Biochemist: How can a small protein grip an exposed strand edge, whose backbone needs hydrogen-bond partners, while also covering the tyrosines on a nearby helix? That is the problem posed by AF_1993, an uncharacterized protein from Archaeoglobus fulgidus.

The target sequence is: NYYYEANYDKELVAYDEGVFNDRVHFTSELLGPGTYRIIAGGTGIVEDIEIIDRSGNVVAKHEDTTNLLYGSSNSFVVRVNYAPPNPGEEYEATIEIYRYVEK

The starting 93-residue minibinder is: SKVRIVIKITADSPEEAIRLIEEILRFALELARKLGIWLRYHIKIEDGRFEIEIFVEAEDPEVAEEFAKRLEQLAREIADQMGVKVEITIEVE

Predicted structure:
Amino acid sequence: NYYYEANYDKELVAYDEGVFNDRVHFTSELLGPGTYRIIAGGTGIVEDIEIIDRSGNVVAKHEDTTNLLYGSSNSFVVRVNYAPPNPGEEYEATIEIYRYVEK
Amino acid sequence: SKVRIVIKITADSPEEAIRLIEEILRFALELARKLGIWLRYHIKIEDGRFEIEIFVEAEDPEVAEEFAKRLEQLAREIADQMGVKVEITIEVE
Repeated sequence: NYYYEANYDKELVAYDEGVFNDRVHFTSELLGPGTYRIIAGGTGIVEDIEIIDRSGNVVAKHEDTTNLLYGSSNSFVVRVNYAPPNPGEEYEATIEIYRYVEK
Repeated sequence: SKVRIVIKITADSPEEAIRLIEEILRFALELARKLGIWLRYHIKIEDGRFEIEIFVEAEDPEVAEEFAKRLEQLAREIADQMGVKVEITIEVE
């Protein structure tokens, strides 16, 4: 499951974590062109990972995945949407974003 | 205009499949730059299966279609040279 890493190093470019009891999202800074690993975690529900263009439009939505290997020839923003596992239940949400660089 | 290109790869090793993906992406990124199109891609690697989904957005539908045709041709040529099998699906959205 980490075959891609054999040819590339990873640089952590975004990390966040928090504890919540309602729907929340994490939104990255504008990311440059490249190949990225996006890992959403925690104890809540990861509803989707969205790719947002420079104009703010959602151009891709990845549901039912928490580990996405994604790239772009232009800049983009990553948004991850979280929900409590049960209404009002407290949960942890995490996001890690790595950029792949040539060794 | 939007085009989705899916390349499913059957290779003897993960290293071989990744090498094909890298060649495809190198060509695709350069061609996208020349044609002024936005390229996005999703790489799927699991259980000995390798797949790349390529999403193309261009103002001119003829440009997006030209990209897809040239990418398919290149992907098949490289795969043949490497002895790797590919299945390519192109969807216009």

Structural biologist: The binder pairs its second strand with that edge and lays its first helix against the tyrosines. All structures and binding effects here are computed, not measured.

Biochemist: What does the first trial, Arg40Lys, do?

Structural biologist: It scores far below the start. On the binder's second strand, Arg40 rests against target Val59 and Tyr70 and hydrogen-bonds to that tyrosine. Lysine yields no reliable binding pose, suggesting that positive charge alone cannot replace arginine's broad, flat guanidinium group.

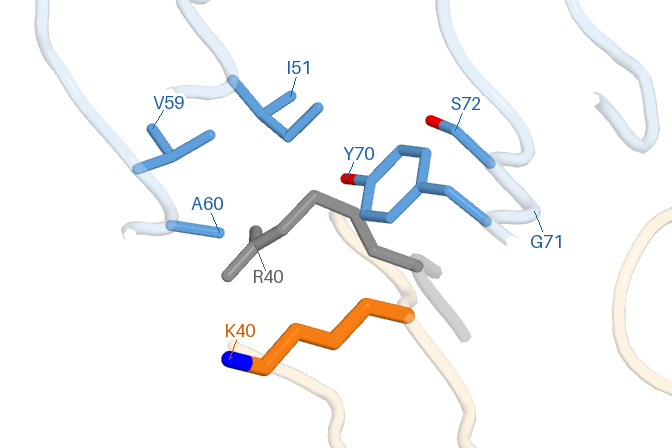
Arg40Lys near target Val59 and Tyr70, with the old side chain gray, the new one orange and target residues blue. In every panel, a dashed line is a polar contact in that particular model; the text counts only contacts that most of the models share.

Biochemist: And Ile18Val with Phe50Leu?

Structural biologist: The pair scores below the start. In the first helix, Val18 still touches target Tyr3 and Tyr4, but third-strand residue 50 shifts from target Tyr3 to Tyr2. Binder Pro14 also loses Tyr3, and Arg40 loses its hydrogen bond. Smaller side chains may fit the tyrosines less well, though neither substitution is tested alone.

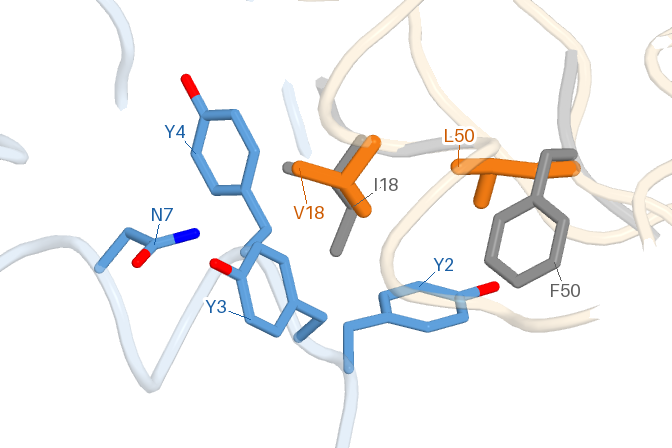
Ile18Val and Phe50Leu with target Tyr2, Tyr3 and Tyr4.

Biochemist: What about Ile21Lys with Arg40Ile?

Structural biologist: That scores far below the start, and its docking is uncertain. Ile21, in the first helix, has no consistent target contact. Isoleucine at 40 cannot supply arginine's hydrogen bond to target Tyr70, but lysine might also disturb the binder's own packing.

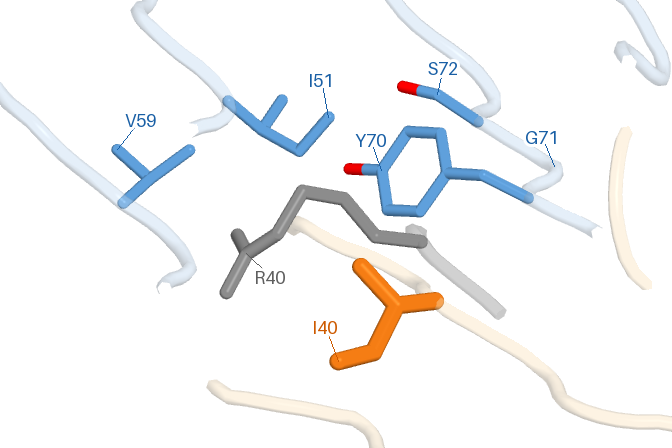
Arg40Ile with target Val59 and Tyr70.

Biochemist: How does Pro14Phe fare?

Structural biologist: It scores far below the start. Pro14, in the first helix, lies against target Tyr3, whereas the variant has no dependable placement. Perhaps phenylalanine is too bulky, or proline's rigidity matters.

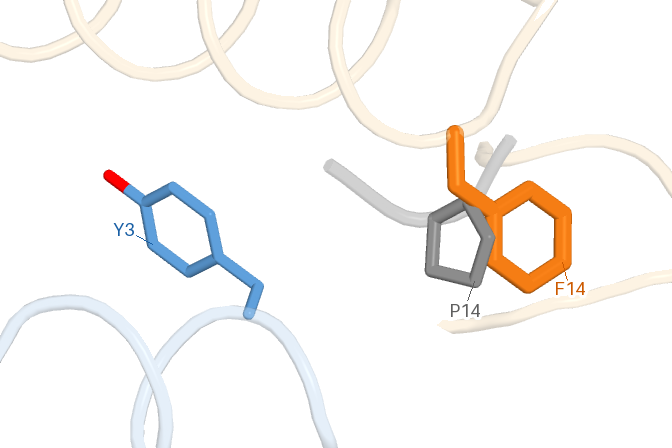
Pro14Phe with target Tyr3.

Biochemist: What happens with Ile21Leu and Trp38Phe together?

Structural biologist: They score slightly above the start, making this the best design so far. Leu21 likewise lacks a regular target partner. On the second strand, Trp38 touches target Asp53, Val59 and Asn74 and hydrogen-bonds to Ser72, while Phe38 keeps only Asn74. The contacts don't explain the gain.

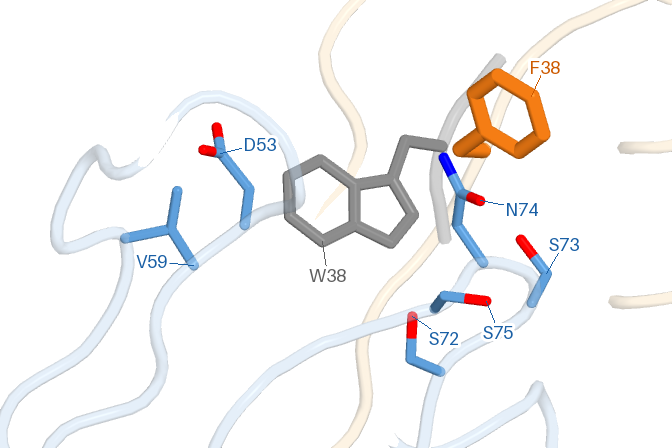
Trp38Phe with target Asp53, Val59, Ser72 and Asn74.

Biochemist: Keeping both, what does Ile45Arg do?

Structural biologist: The result scores far below the best design so far. Second-strand Ile45 sits against target Tyr4, and with arginine no convincing complex emerges. A long, charged side chain probably suits that aromatic surface poorly.

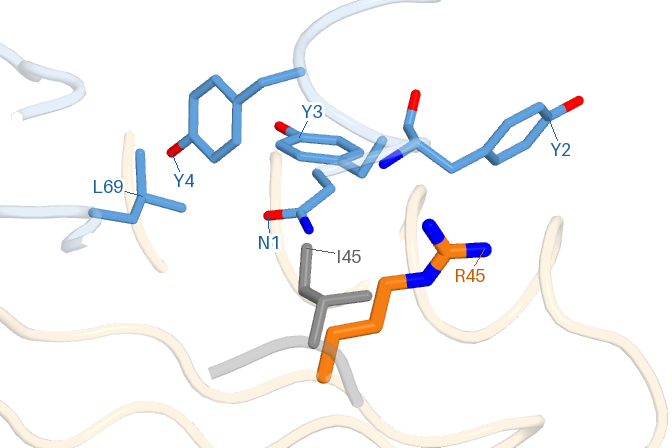
Ile45Arg with target Tyr3, Tyr4 and Leu69.

Biochemist: And His42Gln?

Structural biologist: This also scores far below the best design so far. His42, on the second strand, touches target His62 and Leu68. Glutamine hydrogen-bonds to His62 and trades Leu68 for Tyr70, while binder Arg40 loses its bond to Tyr70. The new bond apparently cannot offset those losses.

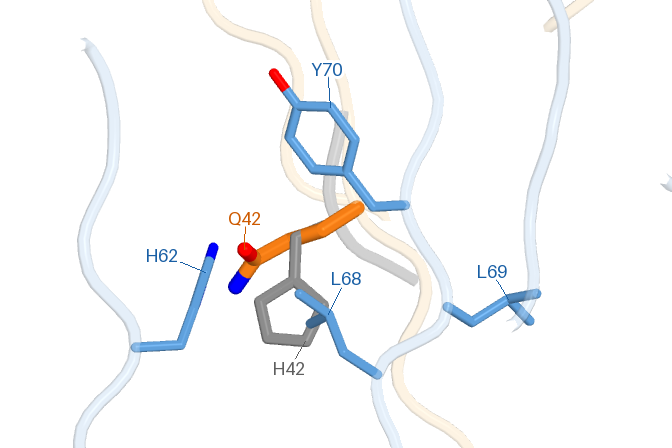
His42Gln with target His62, Leu68 and Tyr70.

Biochemist: What comes of Leu21Ile with Ile45Val?

Structural biologist: Against the best design so far, it scores far below, with no trustworthy pose. Valine may be too short to cover target Tyr4. Since the start tolerates Ile21, position 45 is the likelier cause, but this trial doesn't isolate it.

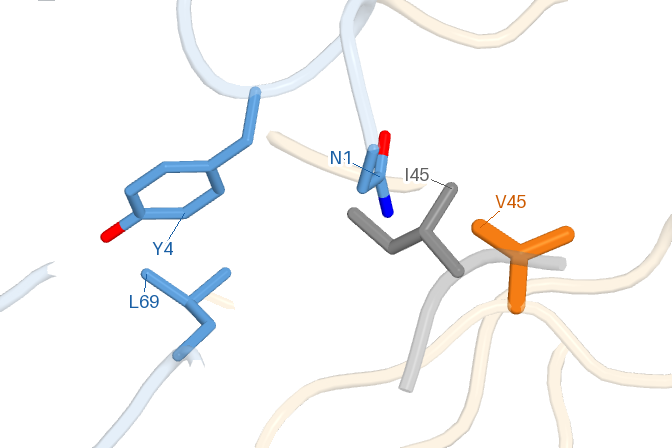
Ile45Val with target Tyr4 and Leu69.

Biochemist: How about His42Arg?

Structural biologist: It scores above the best design so far and replaces it. Arginine keeps the contact with target Leu68, hydrogen-bonds to His62 and forms a salt bridge with Asp64 in a target loop. Glutamine also bonds to His62, so arginine's charge and reach probably make the difference.

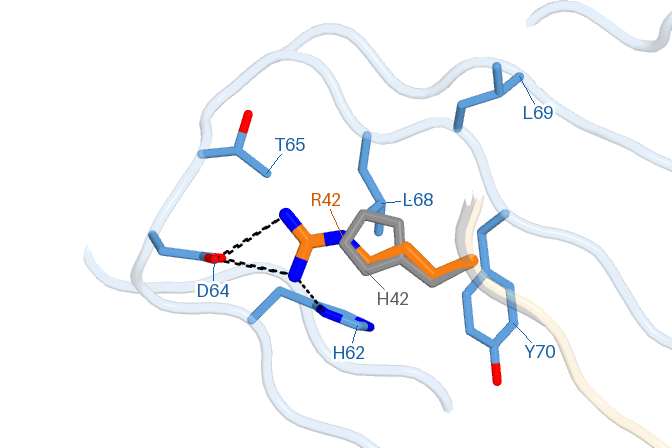
His42Arg with target His62, Asp64 and Leu68.

Biochemist: With Arg42 in place, what do Leu39Ser and Tyr41Trp do?

Structural biologist: Together they score far below the best design so far. Both second-strand positions keep their backbone pairing, 39 with target Ser73 and 41 with Gly71. Tryptophan still hydrogen-bonds to target Thr35, but loses tyrosine's snug fit against it and the bond to the Gly34 backbone. Binder Arg40 also loses its bond to target Tyr70. Strand pairing alone seems insufficient, though either substitution could be responsible.

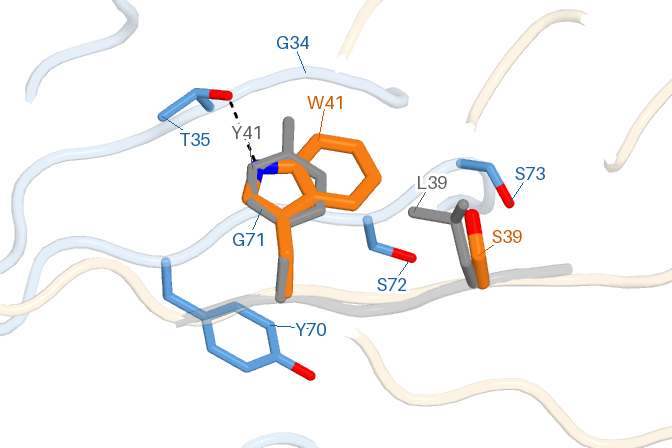
Leu39Ser and Tyr41Trp with target Gly34, Thr35, Gly71 and Ser73.

Biochemist: And Ile18Phe with Leu39Ile?

Structural biologist: This pair scores far above the best design so far, and both are carried forward. Where Ile18 touches only target Tyr3 in the preceding design, Phe18 spans Tyr3, Tyr4 and Asn7. Ile39 adds a hydrogen bond from its backbone to target Ser72, and binder Ile45 and Phe50 both gain contact with Tyr3. The ring plausibly fills out an aromatic cluster, while beta-branched isoleucine may steady the strand.

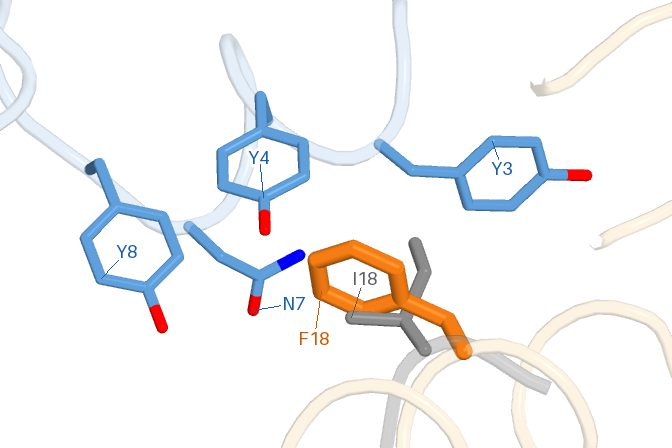
Ile18Phe with target Tyr3, Tyr4 and Asn7.

Biochemist: From there, what about Ile39Leu with Arg42Ser?

Structural biologist: The variant scores below the best design so far. Leu39 gives up the bond to target Ser72. Ser42 loses the Asp64 salt bridge and only grazes target His62, Leu69 and Tyr70. Either loss could matter.

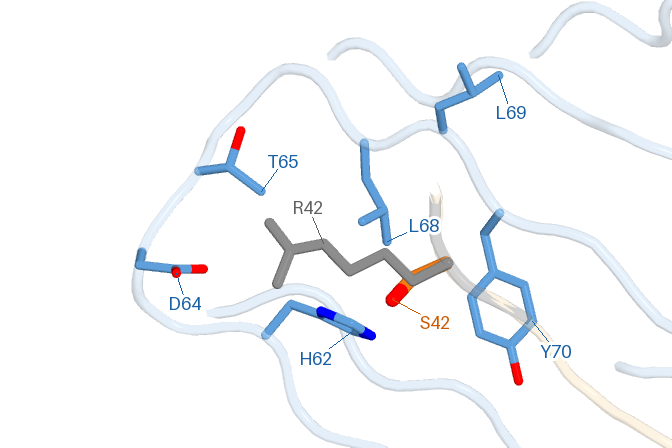
Arg42Ser with target His62, Asp64 and Tyr70.

Biochemist: How do Ile39Ser and Tyr41Asn fare?

Structural biologist: They score far below the best design so far, and the binder cannot be placed with confidence. Asparagine probably cannot match tyrosine's reach to target Gly34 and Thr35, and serine may give less support to the strand pairing at target Ser73.

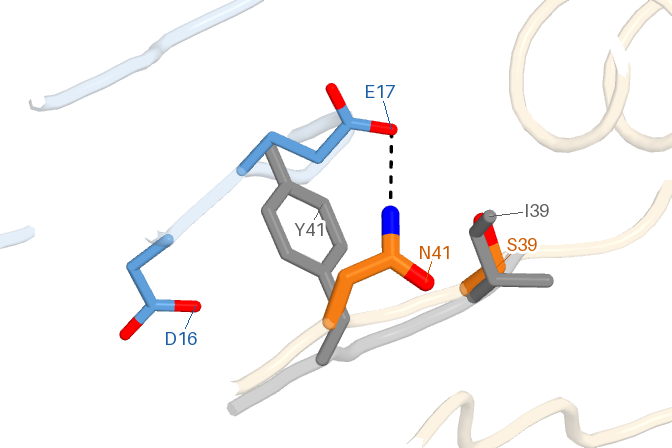
Ile39Ser and Tyr41Asn with target Asp16 and Glu17, the old binder overlaid on the new pose.

Biochemist: What about Phe18Leu with Phe38Tyr?

Structural biologist: That combination scores below the best design so far. Leu18 touches the same target residues as phenylalanine, while Tyr38 keeps target Asn74 but loses Ser73. Elsewhere, binder Glu22 and Ile45 no longer rest against target Tyr8 and Tyr3, respectively, and Tyr41 loses its bond to target Gly34. This suggests a looser fit that can't be assigned to one substitution.

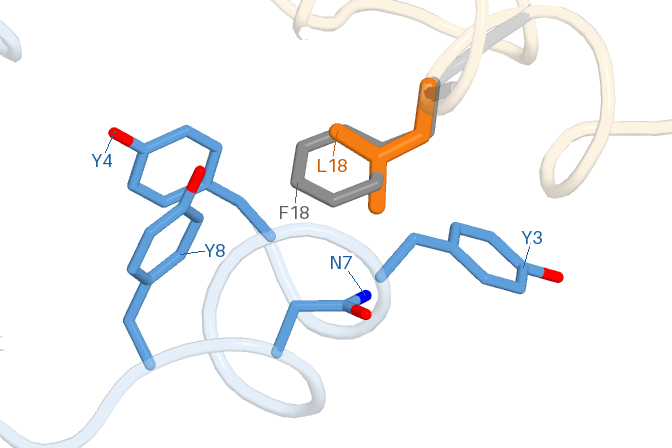
Phe18Leu with target Tyr3, Tyr4 and Asn7.

Biochemist: Which design is best overall?

Structural biologist: The one carrying Ile18Phe, Ile21Leu, Trp38Phe, Leu39Ile and His42Arg. It scores far above the start, with a confidently predicted interface.

Its sequence is: SKVRIVIKITADSPEEAFRLLEEILRFALELARKLGIFIRYRIKIEDGRFEIEIFVEAEDPEVAEEFAKRLEQLAREIADQMGVKVEITIEVE

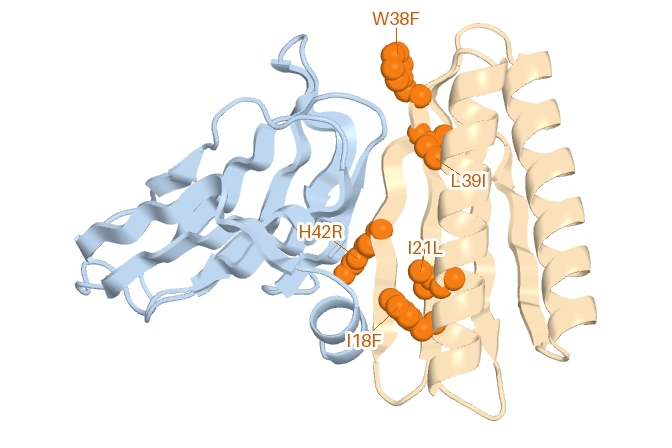
The final complex, with the target pale blue, the binder pale orange and side chains that differ from the start as orange spheres.

Biochemist: So what does this target want from a binder?

Structural biologist: The predictions favor a strand whose residues 39, 41 and 43 pair with the backbone of target Ser73, Gly71 and Leu69. Along it, they favor Arg40 against target Tyr70, Tyr41 reaching target Gly34 and Thr35, and Arg42 meeting target Asp64. Around target Tyr3 and Tyr4, they prefer a hydrophobic patch of binder Pro14, Phe18, Ile43, Ile45 and Phe50. Support for Phe18, Leu21, Phe38, Ile39, Tyr41 and Phe50 comes only from paired substitutions.

The clearest things to avoid are phenylalanine at 14, lysine at 40, glutamine at 42 and arginine at 45. Less directly, the predictions also argue against shrinking the hydrophobic patch or replacing Tyr41.